An arginine on a loop, near strands that carry isoleucine, leucine and lysine side chains, marks this site on a glutathione peroxidase from Betaproteobacteria.

Target sequence: MTDAIARPELPDHLSIDPSSKFFVAAVFEHDIGIRFNGKDRNDVEEYSVSEGWVKVPAGKTLDRKGRPLLIKLKGTVEAYYR

Starting minibinder, 90 residues: SEKERALRIILYLLEVDPEGLQNFLKNPVESFEKIRERYRERFGEFPSEEEFISEIYQMAEDAGIENYYSGKLSKEELEKLKEKVREELQ

Folding the sequences together gives this model.
Amino acid sequence: MTDAIARPELPDHLSIDPSSKFFVAAVFEHDIGIRFNGKDRNDVEEYSVSEGWVKVPAGKTLDRKGRPLLIKLKGTVEAYYR
Amino acid sequence: SEKERALRIILYLLEVDPEGLQNFLKNPVESFEKIRERYRERFGEFPSEEEFISEIYQMAEDAGIENYYSGKLSKEELEKLKEKVREELQ
């Protein structure tokens, strides 16, 4: 143990939505980076490393309920603490 | 498959209605019903809106097109997108 308190390991599947079962509050006390297909993205709202996808807003497009339209993109995903 | 149906429709639009595809990239929710109705006789049952949107954006992402949701693609970018869709259908 490197210090009295260590950062929790980033989960394989994580969502920023507090109502999601994949929301893990402890990790969001830290600055999280997502790399998708080798490039950093700052718009990722949910990811799965093992399944290889991210969910991101489709630009500024809204769905019929006025919420950001989310799309799933498949590719290589890496999550890390900055 | 629903993915293959989506890709075949996308390829057709790229070949005969690239402006319609570009408008879709910019405003997918507003455009989906119009495209589905316009091409219903040719393609019959469309894939779900979610699947269709996801596949178009996936192909643009895989083709390395930046800012594809702006709907402003160059002729070179449109050709790259066609090539990517053809590769995926093989």
């Amino acid at each position: 143990m490197t210090d009295a308190i260590a950062r929790p390991e980033l989960p394989d599947h994580l969502s920023i939505d507090p109502s999601s079962k994949f929301f893990v509050a402890a990790v969001f006390e830290h600055d999280i980076g997502i790399r998708f297909n080798g490039k950093d993205r700052n718009d990722v709202e949910e990811y799965s490393v093992s399944e290889g996808w991210v969910k991101v807003p489709a630009g500024k497009t809204l769905d019929r309920k006025g919420r950001p339209l989310l799309i799933k993109l498949k590719g290589t995903v890496e999550a890390y603490y900055r | 498959s629903e993915k293959e149906r989506a890709l075949r429709i996308i390829l057709y639009l790229l070949e005969v209605d690239p402006e319609g595809l570009q408008n879709f990239l910019k405003n997918p929710v507003e455009s989906f019903e119009k495209i589905r109705e316009r091409y219903r006789e040719r393609f019959g049952e469309f894939p779900s809106e979610e699947e269709f949107i996801s596949e178009i954006y996936q192909m643009a992402e895989d083709a390395g097109i930046e800012n594809y949701y702006s709907g402003k693609l160059s002729k070179e970018e449109l050709e790259k997108l066609k090539e990517k869709v053809r590769e995926e259908l093989q």

Every structure and binding outcome here comes from computation, not experiment.

That arginine is target R64, met by binder V29 and E49. The binder's fourth helix supplies most of the starting interface through E49, I53, Y57, Q58 and E61, while its third helix adds P28 and V29, and a loop adds Y69. Swaps always name binder residues, and each round starts from the running best.

Round 1 tries E33Y/I53F. E33, on the third helix, grazes target R64, and I53 rests on target L69. Against the target, the variant is predicted to perform worse than the running best. Y33 lies against R64 and hydrogen-bonds to it, and F53 still meets L69. These contacts do not explain the loss, and the starting design stays.

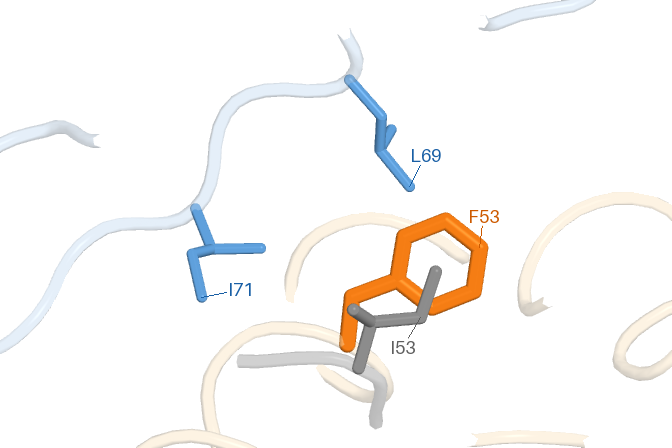
Binder swap I53F beside target L69 and I71, with the old side chain gray, the new one orange and target residues blue. Dashes in these pictures mark polar contacts in a single prediction; the text follows the consensus of the predictions, so the two can differ.

Round 2 tries Y57F/E61V. Y57 sits against target A58 and I71; E61 touches target F36 and L73 and forms a salt bridge with R41. Predicted affinity after the pair: greatly reduced. No reliable bound arrangement emerges. Losing the tyrosine hydroxyl or the acidic charge could be responsible, but the two go together here.

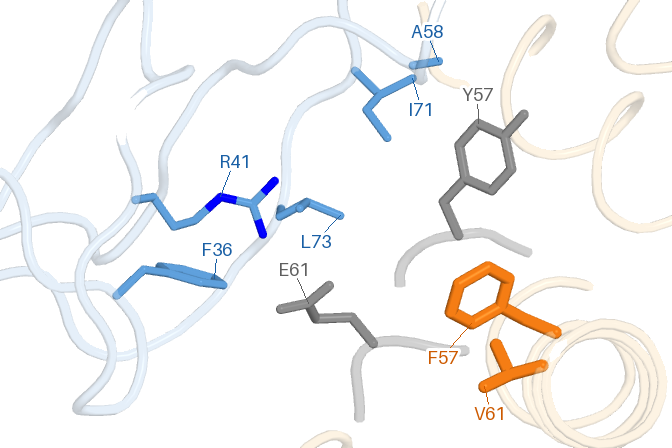
Y57F/E61V laid onto the earlier pose, with target F36, R41, A58, I71 and L73.

Round 3 tries Y57K alone, replacing the ring that covers target A58 and I71. Should it be adopted, the target is expected to be held far more weakly. The binder cannot be placed with confidence. A charged amine probably suits this nonpolar patch poorly.

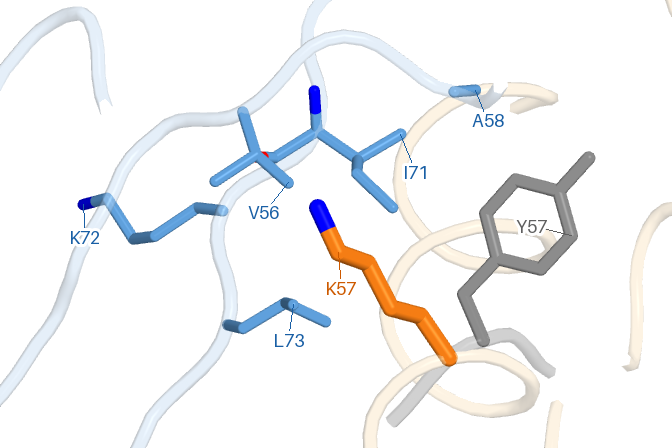
Y57K laid onto the earlier pose, near target A58, I71 and L73.

Round 4 tries Q58Y. Binder Q58 lies along target K74 and hydrogen-bonds to its backbone. Computed verdict: a large loss. The variant has no dependable pose. A bulky ring likely cannot reproduce the bond that a slender, flexible amide makes to the strand.

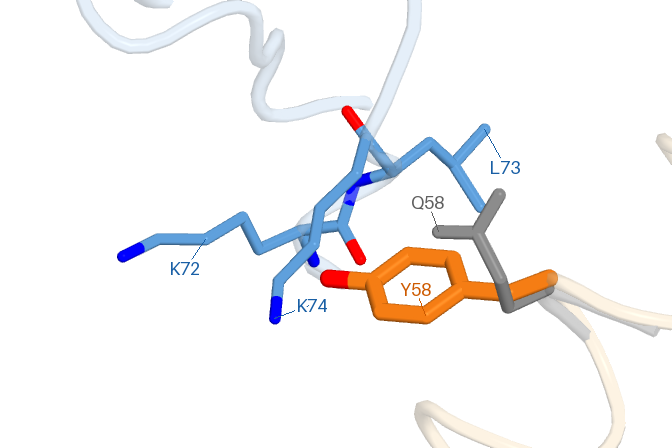
Q58Y laid onto the earlier pose, beside target K72, L73 and K74.

Round 5 tries V29Y/Y57V. V29 leans on target R64, and Y57 on target A58 and I71. The pair leaves the design an about equally good binder in the prediction, and is not kept. Y29 reaches target T61, L62 and D63, while V57 meets target I71 and L73. Binder I53 moves from target L69 to I71, and binder E61 loses target F36. Binder Y69 gains contact with target A58 and a hydrogen bond to the G59 backbone. Tyrosine at 57 is thus replaceable in this setting, perhaps because the new contacts compensate.

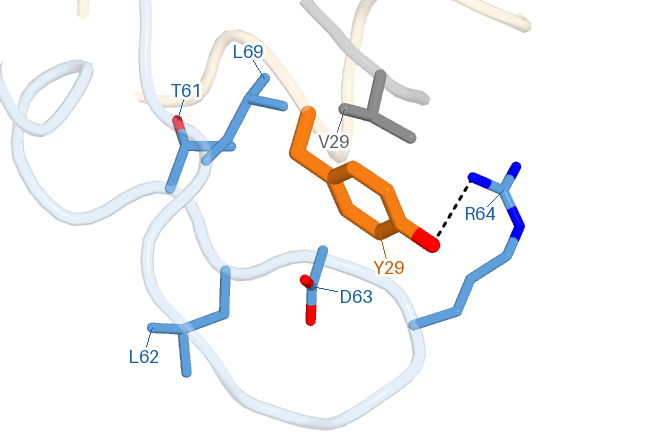
V29Y among target T61, L62, D63, R64 and L69.

Round 6 tries E49D/E61V. E49 pairs with target R64; E61 pairs with target R41 and touches F36 and L73. With both swaps introduced, modelled affinity falls steeply. The binder's position becomes uncertain. One acid is shortened and the other removed, so both salt bridges may suffer.

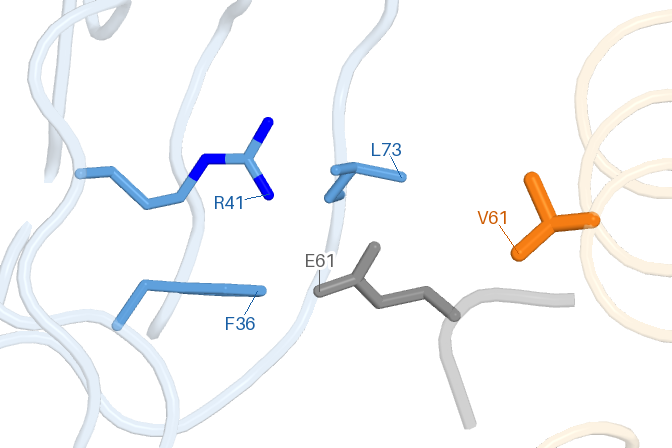
E61V laid onto the earlier pose, with target F36, R41 and L73.

Round 7 tries P28Q/Q58W. P28 rests on target T61, and Q58 bonds to the backbone of target K74. The variant is predicted to perform far worse than the running best. There is no trustworthy complex to inspect. The result resembles Q58Y, suggesting trouble with a ring at 58, though losing the rigid proline may also matter.

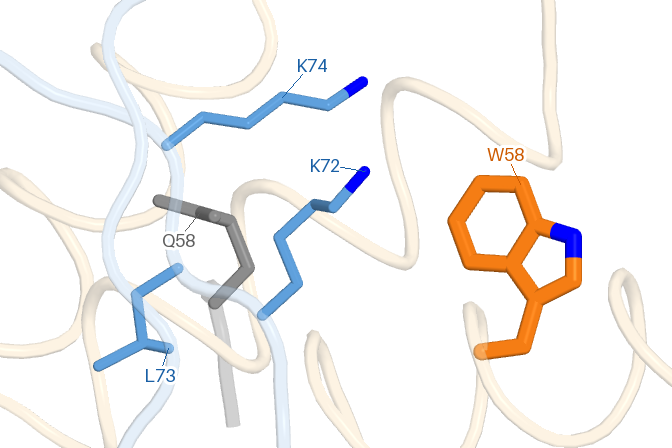
Q58W laid onto the earlier pose, beside target K72, L73 and K74.

Round 8 tries Y57L/Q58W, changing the neighbors that contact target A58 and I71 (Y57) and target K74 (Q58). Expected affinity afterward: sharply reduced. No convincing pose appears. Leucine keeps 57 nonpolar, so the missing amide at 58 is a plausible cause, but neither swap is isolated.

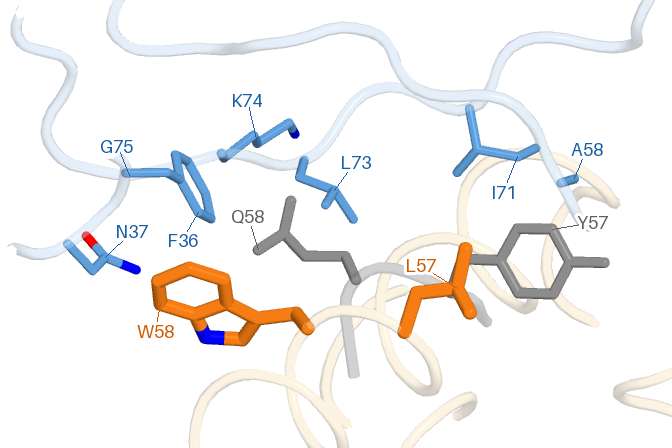
Y57L/Q58W with target A58, I71, L73 and K74.

Round 9 tries E61I/Y68Q. E61 contacts target F36, L73 and R41, while Y68, in a binder loop, only brushes L73. Should the pair be adopted, the target is predicted to be held more weakly. I61 retains L73 alone, and Q68 makes no lasting contact. The lost R41 salt bridge is a likely cost, although Y68Q may contribute.

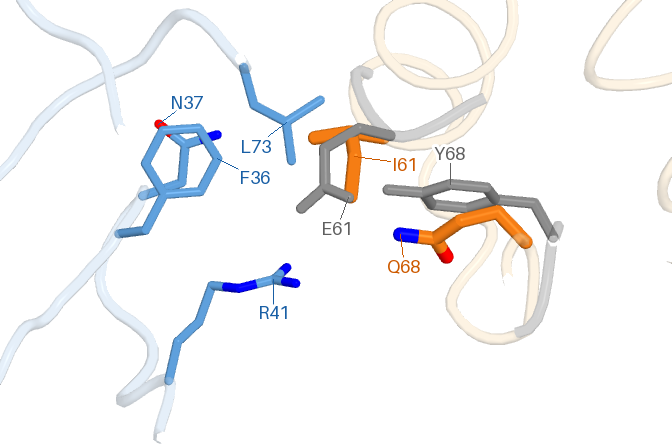
E61I/Y68Q near target F36, N37, R41 and L73.

Round 10 tries E49R/Q58Y, at the salt bridge to target R64 and the hydrogen bond to target K74. Modelled verdict: a large loss. The binder finds no clear placement. Arginine at 49 would face a like charge, but Q58Y does comparable harm alone, so the cost of the reversal is unknown.

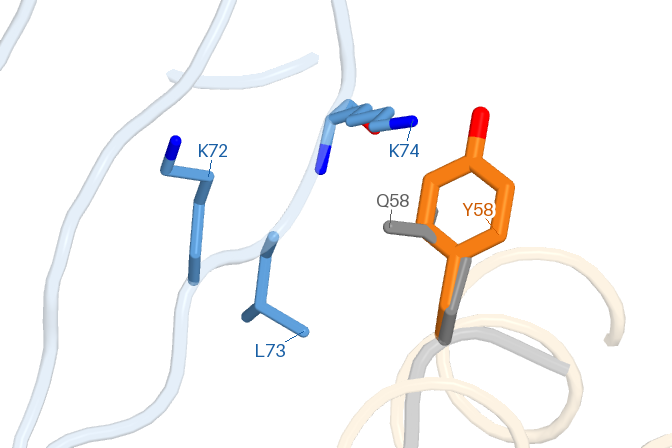
Q58Y overlaid on the earlier pose, with target K72, L73 and K74.

Round 11 tries E33T, where the glutamate skims target R64. The swap leaves the design about as good a predicted binder as before. T33 is just as marginal a contact, and binder Y69 picks up target A58. Position 33 seems too peripheral for this change to count. The starting design remains the running best.

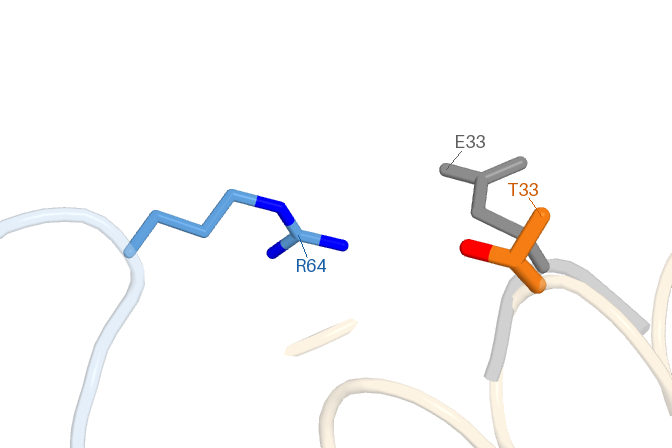
E33T beside target R64.

Round 12 tries V16N/E61D. V16, on the first helix, has no regular target contact; E61 touches target F36 and L73 and pairs with R41. With these swaps introduced, computed affinity rises. D61 keeps the salt bridge and L73 but gives up F36, N16 stays out of the interface, and binder Y69 gains target A58. The shorter acid may hold the arginine while sacrificing less flexibility, though an indirect effect of N16 cannot be excluded. Both swaps carry forward.

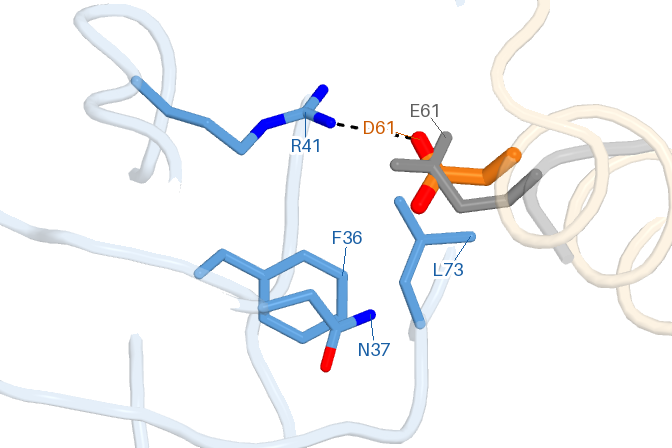
E61D with target F36, N37, R41 and L73.

Round 13 tries S54D. S54, on the fourth helix, hydrogen-bonds to the backbone of target K72. The variant is predicted to perform far better than the running best. D54 keeps that bond and also presses against K72, while binder V29 gains target L69. A carboxylate is a strong hydrogen-bond acceptor, and its charge probably suits a strand bearing K72 and K74. S54D joins the running best.

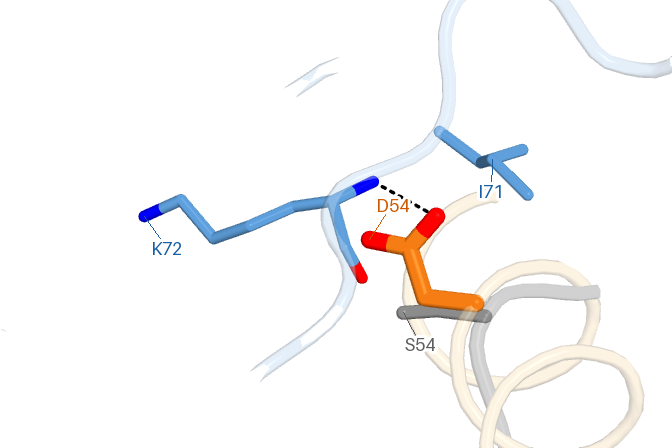
S54D beside target I71 and K72.

Round 14 tries D54E/Q58R. D54 bonds to the target backbone at K72; Q58 does so at K74 and now touches both L73 and K74. Predicted affinity after the pair: greatly reduced. The bound geometry is unresolved. Longer side chains may misplace both backbone bonds, and arginine brings positive charge toward the lysines.

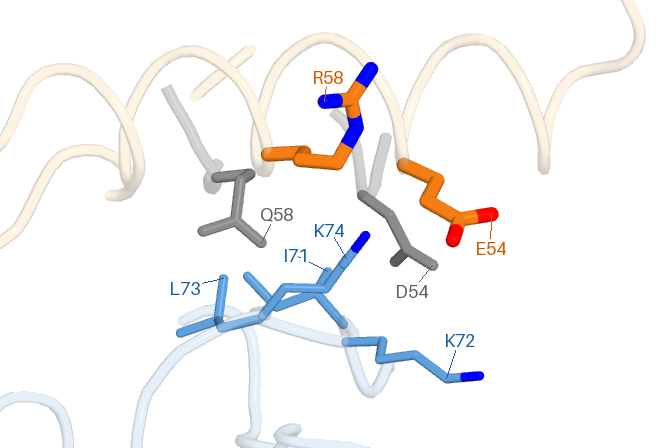
D54E/Q58R along target I71, K72, L73 and K74.

Round 15 tries P28L/V29Y. P28 touches target T61, and V29 sits against target R64 and L69. Should these be adopted, the target is expected to be held far more weakly. No pose is reliable. Y29 is tolerated alongside Y57V in round 5, which casts suspicion on P28L, but the surrounding sequence differs and either swap could be responsible.

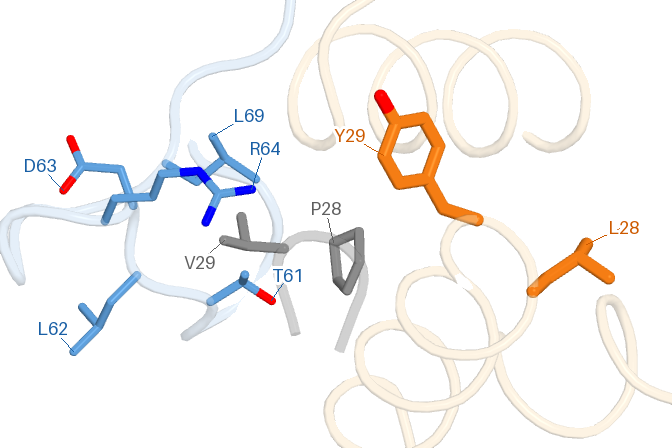
P28L/V29Y laid onto the earlier pose, near target T61, R64 and L69.

Round 16 tries Y68P/E87K. Y68 lightly touches target R41 and L73, and E87, on the fifth helix, has no consistent target partner. The pair leaves the design a stronger predicted binder. Neither new residue holds a target contact, so the interface offers no direct explanation. Proline might stiffen the binder loop, or the charge change might act at a distance. Both swaps are kept.

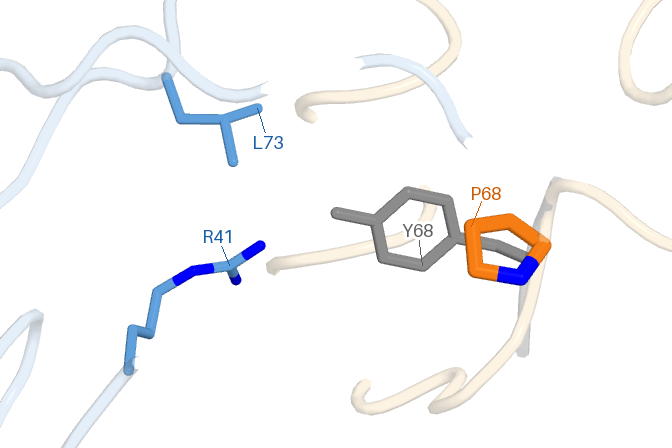
Y68P near target R41 and L73.

Round 17 tries D61L. D61 pairs with target R41 and touches L73. With leucine introduced, modelled affinity falls. L61 keeps L73 but cannot form the salt bridge. Binder I53 loses target L69, and binder Y69 loses target A58 and G59. In exchange, the binder's V29 backbone bonds to target R64, its E51 pairs with target K74, and its D54 meets target I71. These apparently fail to repay the losses, and D61 stays.

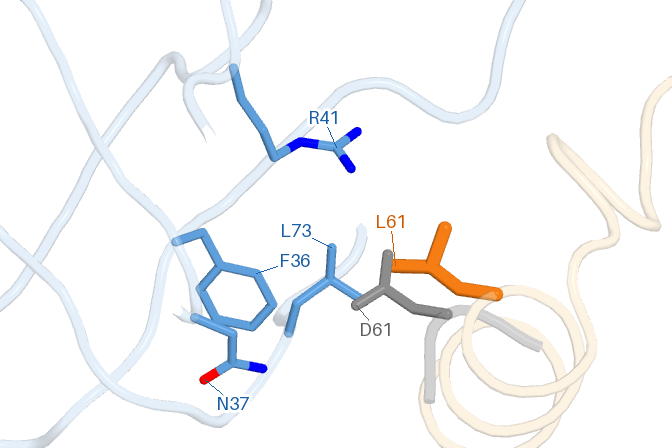
D61L with target F36, N37, R41 and L73.

Round 18 tries V29K/D61E. V29 contacts target R64 and L69, and D61 contacts target R41 and L73. The variant is predicted to perform worse than the running best. K29 lies against target T61 and L69, and E61 keeps R41 while trading L73 for F36. Binder E49 loses its salt bridge to target R64, possibly because the new lysine disturbs the pairing. The longer acid may also cost something, and neither swap is kept.

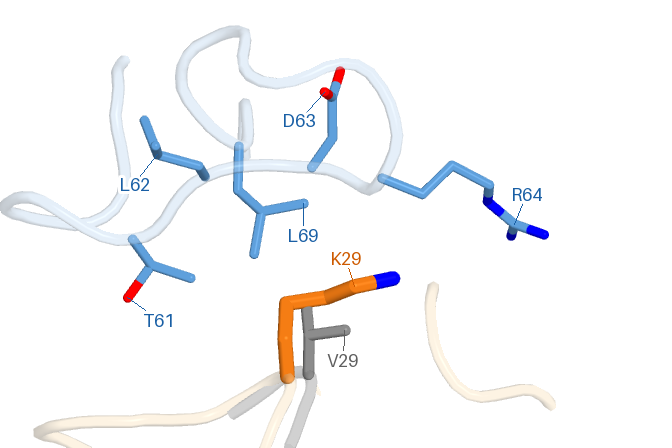
V29K among target T61, L62, D63, R64 and L69.

The best design overall comes from round 16 and carries V16N/S54D/E61D/Y68P/E87K. It is predicted to bind far better than the start, with a confidently modelled interface.

Final sequence: SEKERALRIILYLLENDPEGLQNFLKNPVESFEKIRERYRERFGEFPSEEEFIDEIYQMADDAGIENPYSGKLSKEELEKLKEKVRKELQ

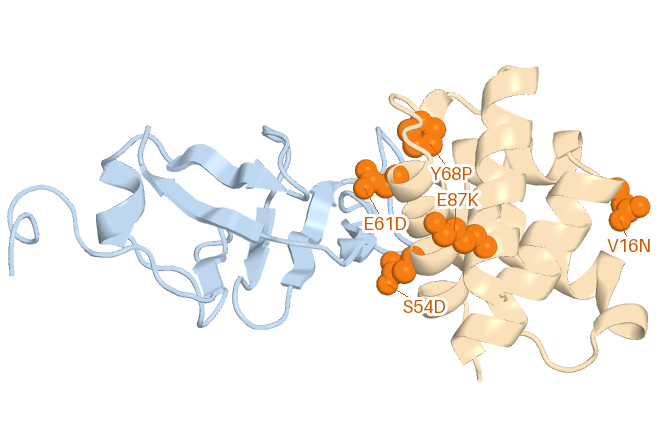
The whole final complex, with the target pale blue, the binder pale orange and side chains that differ from the start as orange spheres.

The predictions favor a helix that hydrogen-bonds to the target's strand backbone and offers acids to its basic residues. Binder D54, at target K72, is the only gain traced to a single swap. Binder Q58 supplies the amide for the backbone of target K74. Position 61 does best with an acid facing target R41, probably aspartate, and binder E49 pairs with target R64, though it is never changed alone.

Around these polar anchors, the favored design sets binder I53 and V29 on target L69, binder Y57 on target A58 and I71, binder P28 on target T61, and binder Y69 on target A58 and G59. Valine can serve at 57, at least alongside Y29. The binder's N16, P68 and K87 accompany predicted gains without steady contacts of their own.

The clearest things to avoid are an aromatic ring at 58, lysine at 57 and a nonpolar replacement for the acid at 61. Arginine at 58, glutamate at 54, lysine at 29, phenylalanine at 53 or 57, and replacements for P28 or E49 also fare poorly in the predictions, but only in paired swaps, so their individual costs remain uncertain.